Minibinder design against a Transfer Agent protein from Robiginitomaculum sp.

A single phenylalanine is the only aromatic residue in the binding site of this Transfer Agent protein from Robiginitomaculum sp., a mostly helical surface of alanines and other nonpolar residues bordered by polar ones. All structures and outcomes here were computed by a predictive model, so real binding may differ.

Target sequence: MSTINRPRGETGLCINGKTYALCLTLGALAQIETVLETSSLDDLSARLRQLRAADVLMVLEALLMGGGNPLSEAELQAANIDPAQTASAIAQAFSSAMKDI

Starting binder, 78 residues: SNVTLKDVLEELEELSPFEDVMQFVLDIYEEPSKKEAIEYLKAIKEKIEKGEVSVENDEIIDTLIIFEINVILDVLSN

The two are predicted to dock like this:
Amino acid sequence: MSTINRPRGETGLCINGKTYALCLTLGALAQIETVLETSSLDDLSARLRQLRAADVLMVLEALLMGGGNPLSEAELQAANIDPAQTASAIAQAFSSAMKDI
Amino acid sequence: SNVTLKDVLEELEELSPFEDVMQFVLDIYEEPSKKEAIEYLKAIKEKIEKGEVSVENDEIIDTLIIFEINVILDVLSN
């Protein structure tokens, strides 16, 4: 059994038995800002406080692209994804990227 | 479990932004019931939102903890 990720600094998420890296690259951030309809980091921060379990898939898709292993819309829609575990992985990816803006 | 909300709030200063919030609650409350977990998570979120508690005095980290809590509450409520 493989370890998901290093304990600090990098984020992995197991989807359908395979571990994918999540990374908040500039491209991923642009996609997240588009789908959440935000235009600044301040707007994004406020929007993040409002997200619910149904919203995590959109953010996950962007972070998978940033991690270099994008999944198709069909694959994501069919996947058994744990929203709470995904939210934790998303939060870690944001924290790693935003250590110093 | 007889862990109180006061006990949880005293431990918030050590909450890492990289730790699973639900695991944090389970570790402190020693396997709380679903209802207890919901109540504790709501109380933690409320304290952070009011500015009464801040994890590492970092608004971004506070935001990420609130995000995690909201998702967990949705899962537990459904």
């Amino acid at each position: 059994m493989s370890t998901i990720n290093r304990p600090r600094g990098e984020t992995g998420l197991c989807i359908n038995g395979k571990t994918y890296a999540l990374c908040l690259t500039l491209g991923a951030l642009a996609q997240i800002e588009t789908v959440l309809e935000t235009s600044s980091l301040d707007d994004l921060s406020a929007r993040l406080r409002q997200l619910r379990a149904a919203d995590v898939l959109m953010v996950l898709e962007a972070l998978l692209m940033g991690g270099g292993n994008p999944l198709s819309e069909a694959e994501l829609q069919a996947a058994n994804i744990d929203p709470a575990q995904t939210a934790s992985a998303i939060a870690q990816a944001f924290s790693s990227a935003m250590k110093d803006i | 479990s007889n862990v109180t909300l006061k006990d949880v709030l005293e431990e918030l200063e050590e909450l890492s932004p990289f730790e699973d919030v639900m695991q944090f609650v389970l570790d402190i409350y020693e396997e709380p019931s679903k209802k207890e977990a919901i109540e504790y998570l709501k109380a933690i979120k409320e304290k952070i939102e009011k500015g009464e508690v801040s994890v590492e005095n970092d608004e971004i980290i506070d935001t990420l903890i609130i995000f995690e809590i909201n998702v967990i509450l949705d899962v537990l409520s459904n």

At the start, the binder's helix 4 formed most of the interface. Its Leu64 lay against that phenylalanine, target Phe94, while Phe67 and Val71 covered the neighbouring nonpolar surface. Every mutation below was made in the binder, on the best design so far, called the reference.

Trial 1. D58N/D74E was predicted to diminish binding sharply, and no reliable pose emerged. Binder Asp74 had rested against target Arg52 and Ala53, hydrogen bonding to the Ala53 backbone, whereas Asp58 had no stable contact. The longer glutamate may have overshot that backbone, though the mutations were not tested separately.

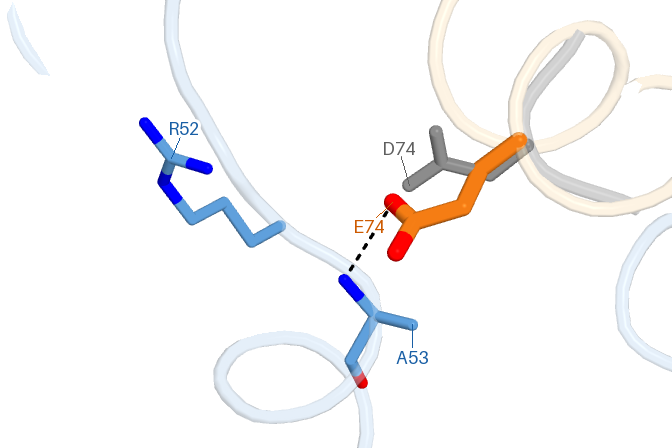
D74E beside target Arg52 and Ala53, with the old side chain gray, the new one orange and target residues blue. Only one of the repeated predictions is pictured each time, with dashes for its possible hydrogen bonds; a bond that most other predictions lack is treated as absent in the text.

Trial 2. L64I/V71T also greatly diminished predicted binding, leaving the pose uncertain. Binder Leu64 had touched target Ala91, Phe94 and Ser95, and Val71 had touched target Ala53, Val56, Pro83 and Ala87. Isoleucine branches closer to the backbone, and threonine brings a hydroxyl to a nonpolar patch, so either could have spoiled the fit.

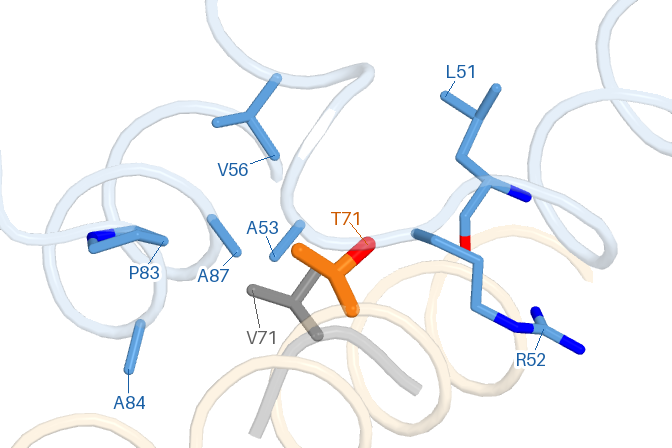
V71T, overlaid on the earlier pose, near target Ala53, Val56, Pro83 and Ala87.

Trial 3. For I66M/E68D, the model predicted much diminished binding and could not place the binder reliably. Binder Ile66 had leaned on target Arg49, and Glu68 on target Ala87 and Ser88. A more flexible methionine or a shorter acid may have fitted less well.

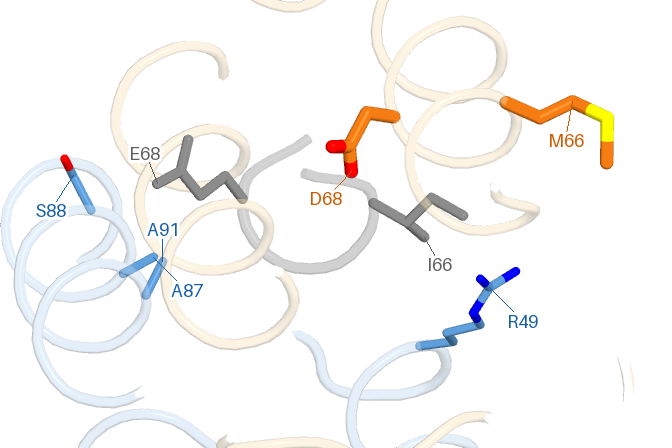
E68D and I66M, overlaid on the earlier pose, with target Arg49, Ala87 and Ser88.

Trial 4. F18H/K35E was predicted to boost binding and became the reference. Binder His18, in helix 2, kept the backbone hydrogen bond and packing with target Gln92 but lost the phenylalanine's contact with target Ser95. Position 35 stayed clear of the target, so the contacts did not explain the gain.

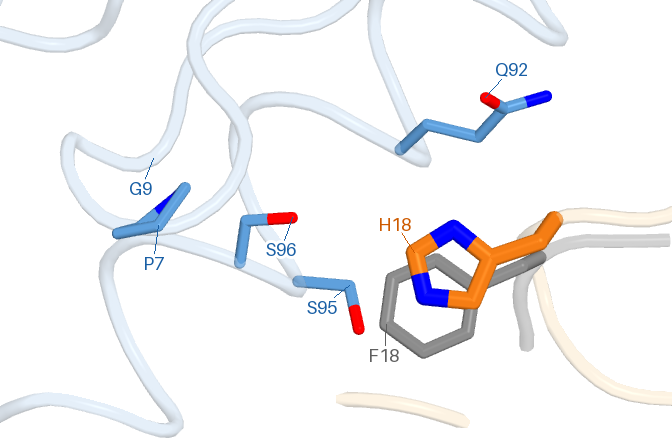
F18H near target Gln92 and Ser95.

Trial 5. D20T/D62N/I72Q was expected to diminish binding severely, with no dependable pose. Binder Asp20, Asp62 and Ile72 had only grazed target Ser88, Arg49 and Ala84, respectively. Such light contacts offered little explanation, although removing two negative charges and a nonpolar side chain might have affected the binder more broadly.

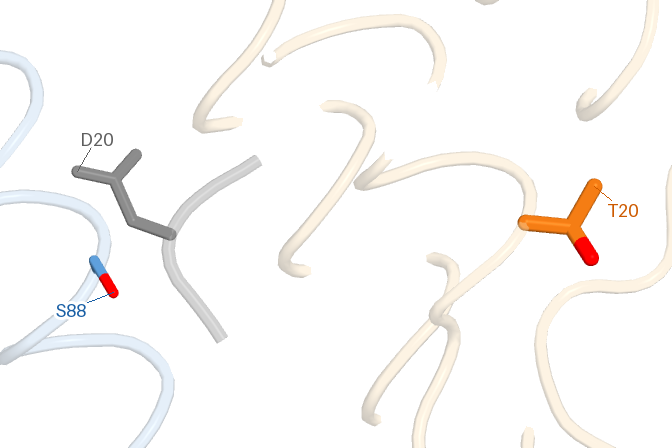
D20T, overlaid on the earlier pose, beside target Ser88.

Trial 6. M22A/P32L/I61F gave a large predicted boost to binding and was carried forward. Binder Ile61 had merely brushed target Ser95, but Phe61 spread across Ser95, Met98 and Lys99, whose long side chains suit an aromatic ring. Unlike the methionine, binder Ala22 touched target Gln92 and made a backbone hydrogen bond to target Ser88. Leu32 made no stable contact. Binder Leu26 and Tyr29 also joined the interface, although His18 lost its hydrogen bond. A smaller residue 22 may have let helix 2 approach, but the credit could not be divided.

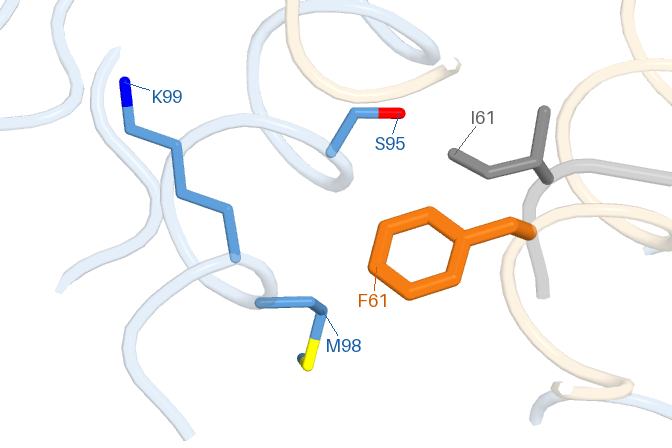
I61F with target Ser95, Met98 and Lys99.

Trial 7. Y29R/I72R was predicted to diminish binding greatly, and the pose became unreliable. Binder Tyr29 and Ile72 had both lain against target Ala84, whose methyl group probably made a poor neighbour for two charged arginines.

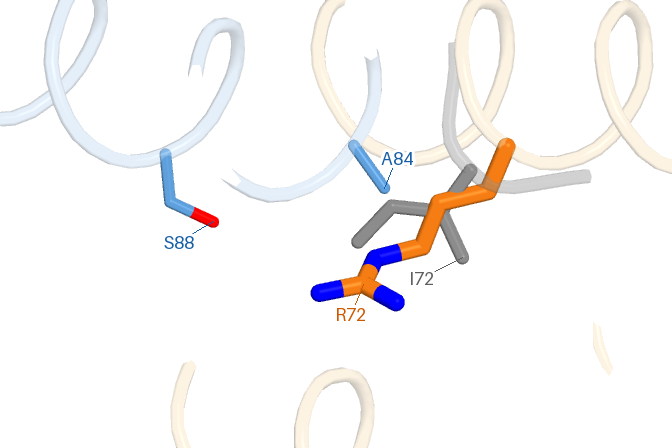
I72R near target Ala84 and Ser88.

Trial 8. With A22T/I60V/L64I, predicted binding diminished. Binder Thr22 traded the hydrogen bond to target Ser88 for one to Gln92 and reached Ala91, while binder Val60 met target Met98. Binder Ile64 kept target Ala91 and Phe94 but lost Ser95. Farther along, binder Val71 no longer packed against target Pro83, nor Asp74 against Ala53, suggesting that helix 4 sat less snugly.

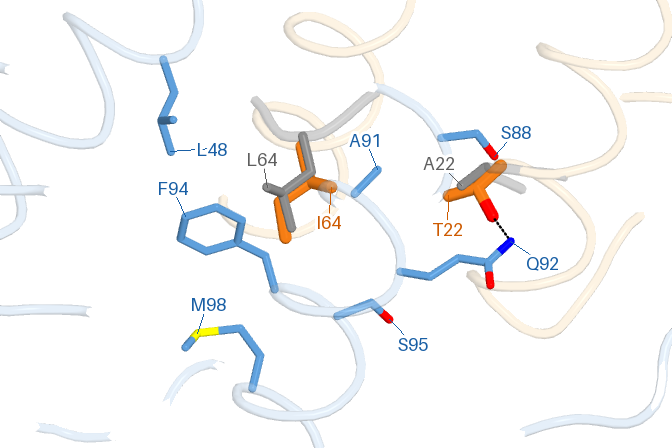
L64I and A22T with target Ala91, Gln92, Phe94 and Ser95.

Trial 9. E19S/I66V/F67D was predicted to diminish binding drastically, without a trustworthy pose. Binder Glu19 had formed a salt bridge with target Lys99, Ile66 had touched target Arg49, and Phe67 had nestled among target Leu48, Leu51, Ala87 and Ile90. Burying an aspartate there would probably be costly, but the other mutations could also have contributed.

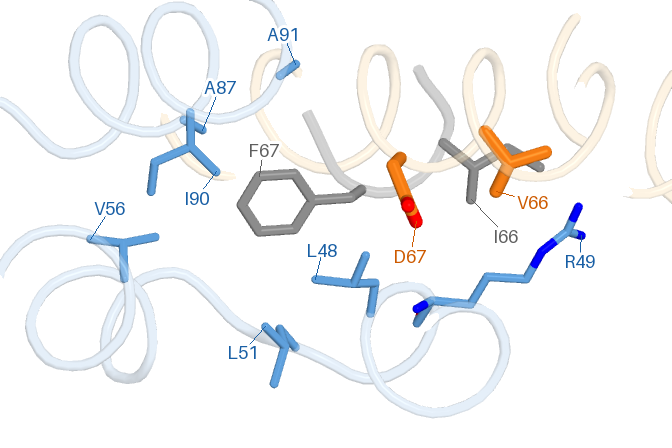
F67D and I66V, overlaid on the earlier pose, with target Leu48, Arg49, Leu51 and Ile90.

Trial 10. E19M/I66V likewise diminished expected binding by a wide margin. Binder Met19 could not form the salt bridge to target Lys99, and the shorter Val66 lost target Arg49. Binder Asp74 also lost its hydrogen bond to target Ala53. Since Phe67 was intact, positions 19 and 66 apparently mattered, singly or together.

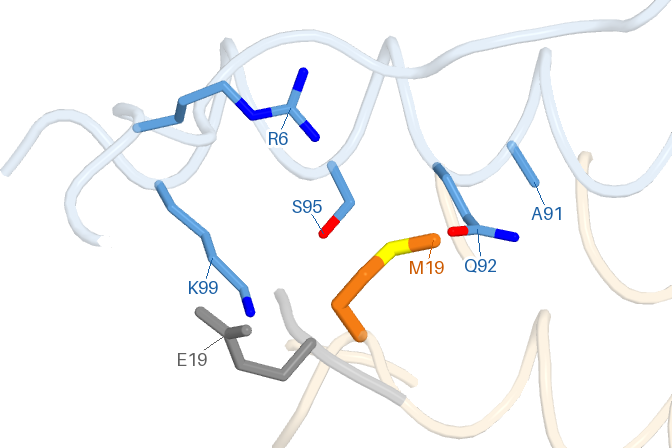
E19M near target Gln92 and Lys99.

Trial 11. E59A/L64N/D74E greatly diminished computed binding and yielded no credible pose. Binder Glu59 had only skimmed target Arg49. Asn64, however, replaced the leucine against target Phe94 with a polar amide, and Glu74 lengthened a side chain that had both bonded to target Ala53 and formed a salt bridge with Arg52. Either was a plausible cause.

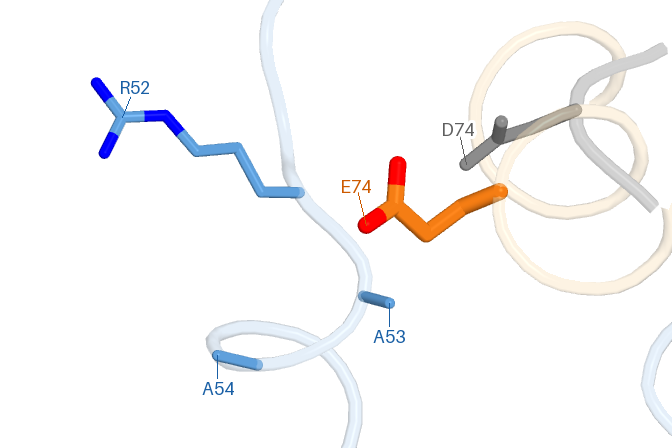
D74E with target Arg52, Ala53 and Ala54.

Trial 12. Q23T/L26Y/Y29V was predicted to diminish binding. Binder position 23 remained peripheral. Binder Tyr26 kept target Ala84 and Gln85 but lost Ser88, and the small Val29 no longer reached Ala84. Hydrogen bonds from binder Glu30 to target Gln85 and from Glu68 to Ser88 also disappeared, and new contacts at binder positions 18 and 22 apparently did not compensate.

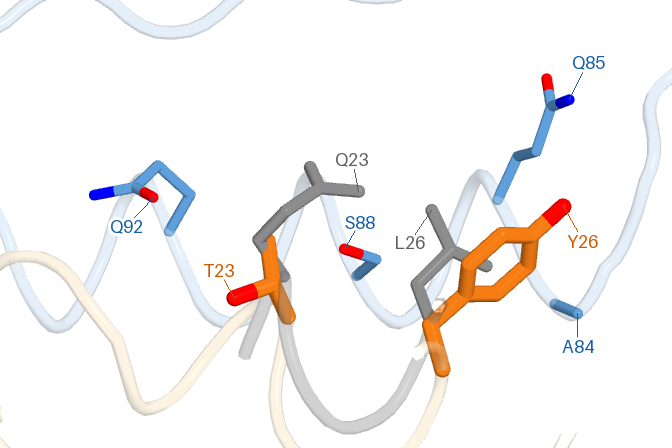
L26Y and Q23T near target Ala84, Gln85 and Ser88.

Trial 13. Predicted binding diminished with E30T/F67L. Binder Thr30 lost the glutamate's hydrogen bond to target Gln85. Binder Leu67 still met target Leu48, Leu51 and Ala87 but fell short of Ile90, suggesting that the larger ring filled this space better.

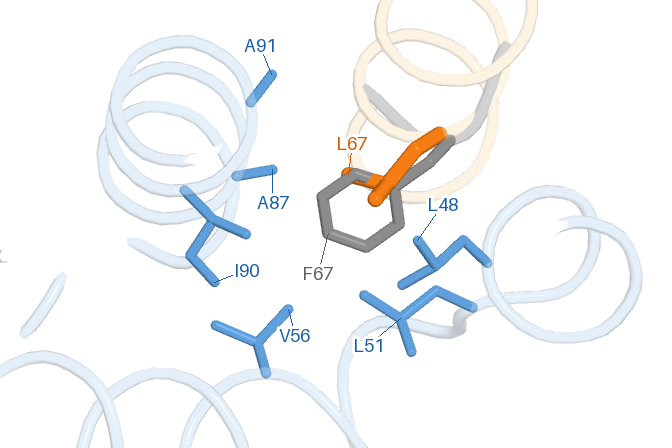
F67L among target Leu48, Leu51, Ala87 and Ile90.

Trial 14. E59L/F61S was expected to diminish binding. Binder position 59 only exchanged a glancing contact with target Arg49 for one with Asp42. Binder Ser61 gave up all the ring's packing against target Ser95, Met98 and Lys99, the likelier cause. Binder Thr63 also lost its hydrogen bond to target Ser45.

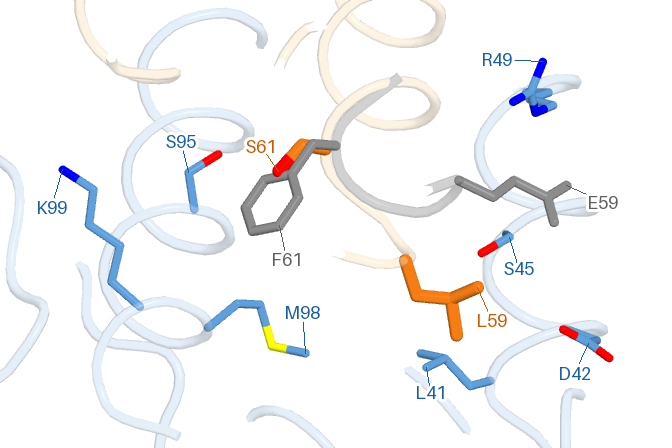
F61S and E59L with target Asp42, Arg49, Ser95, Met98 and Lys99.

Trial 15. P17E/H18F was predicted to boost binding and became the new reference. Binder Glu17 lightly touched the oppositely charged target Lys99. The restored Phe18 packed against target Ala91, Gln92 and Ser95, where histidine had by then been making only faint contact. Binder Tyr29 gained a hydrogen bond to target Asp82, while Ala22 lost its bond to Ser88. Position 18 had changed the opposite way in trial 4, so its preference may depend on its surroundings, or the accompanying mutations may have driven the gains.

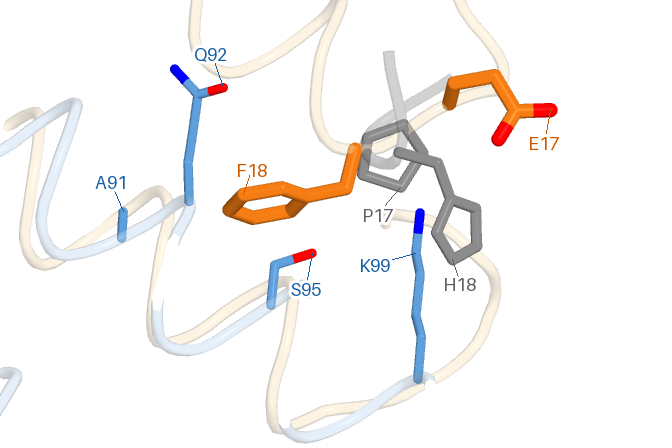
H18F and P17E, with the old binder overlaid on the new pose, near target Ala91, Gln92, Ser95 and Lys99.

Trial 16. Y29N/D74Y markedly diminished predicted binding. Binder Asn29 lost target Asp82 and hardly reached Ala84. Binder Tyr74 still touched target Ala53 but lost its backbone hydrogen bond and the contact with Arg52, a spot that seemed to suit a short acid.

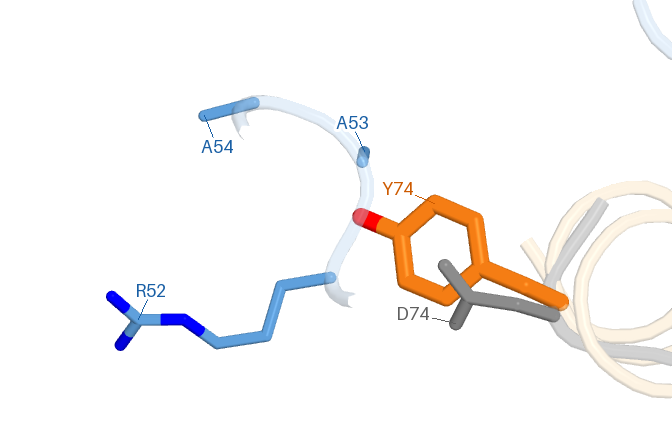
D74Y beside target Arg52 and Ala53.

Trial 17. The model predicted that Y29F/V71A would diminish binding steeply. Binder Phe29 stayed on target Ala84 but, lacking a hydroxyl, could not hydrogen bond to Asp82. Binder Ala71 only brushed target Ala87, giving up the valine's contacts with Arg52, Ala53, Val56 and Pro83 and probably leaving a gap.

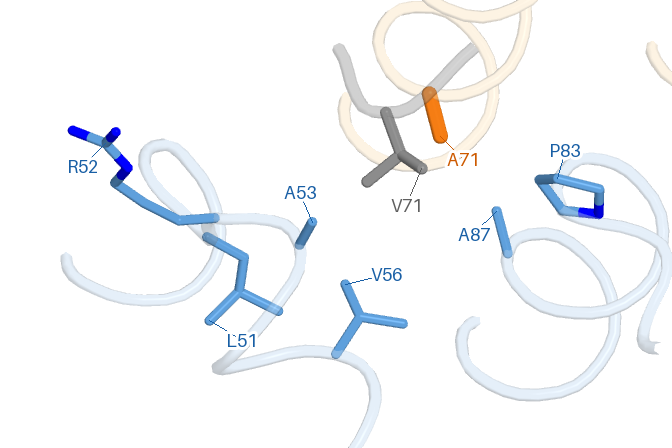
V71A with target Arg52, Ala53, Val56, Pro83 and Ala87.

Trial 18. F61N/E68R was also predicted to diminish binding heavily. Binder Asn61 lost target Met98 and Lys99 and scarcely touched Ser95. Binder Arg68 kept the hydrogen bond to target Ser88 and added Ala91, but binder Phe18, Ala22 and Leu26 all shed contacts. The missing ring probably contributed, as in trial 14, and the charge reversal may have added to the loss.

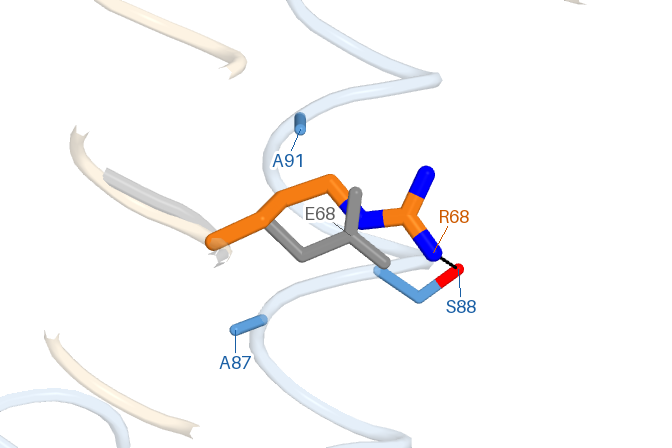
E68R near target Ala87, Ser88 and Ala91.

Trial 19. L26Y/E68S left predicted binding about the same and was not kept. Binder Tyr26 added target Ala84 to the leucine's contacts with Gln85 and Ser88. Binder Ser68 lost the hydrogen bond to Ser88, and binder Tyr29 and Glu30 lost theirs to target Asp82 and Gln85. Extra packing may have offset these losses.

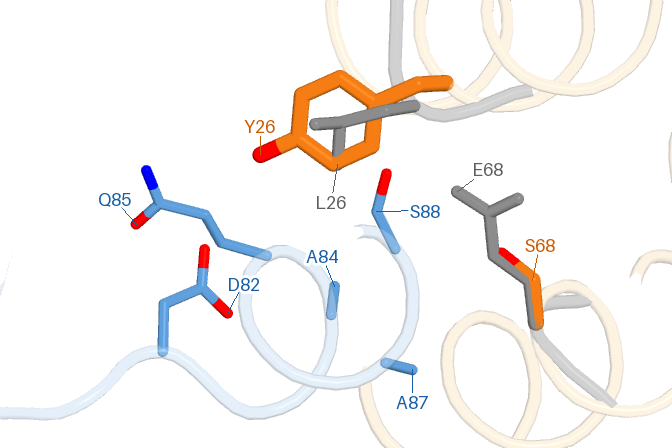
L26Y and E68S with target Asp82, Ala84, Gln85 and Ser88.

The best design was the reference from trial 15, carrying P17E/M22A/P32L/K35E/I61F. It was predicted to bind far better than the start, with a confidently modelled interface.

Final binder: SNVTLKDVLEELEELSEFEDVAQFVLDIYEELSKEEAIEYLKAIKEKIEKGEVSVENDEIFDTLIIFEINVILDVLSN

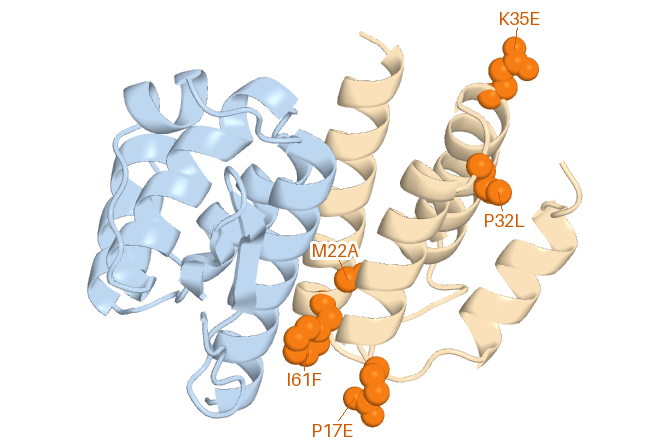
The final complex, with the target pale blue, the binder pale orange and side chains that differ from the start as orange spheres.

Overall, the predictions favored a nonpolar face on binder helix 4: Phe61 over target Met98, Leu64 against Phe94, Phe67 among Leu48, Leu51 and Ile90, and Val71 between Val56 and Pro83. Binder Thr63, Ile66 and Asn70 flanked this face at target Arg49, and the short, acidic Asp74 met target Arg52 and the Ala53 backbone.

On binder helix 2, they favored a small Ala22 and, in the final setting, Phe18, both beside target Gln92. Binder Glu19 paired with target Lys99, Tyr29 offered a hydroxyl to Asp82, and Glu30 bonded to Gln85. Binder positions 26 and 68 tolerated one joint change.

The changes to avoid were smaller or polar residues at binder positions 61, 64, 67 and 71, isoleucine at 64, longer side chains at 74, and replacement of Glu19, Tyr29, Ile66 or Ile72. Because mutations always came in groups, these single-position preferences remained inferences.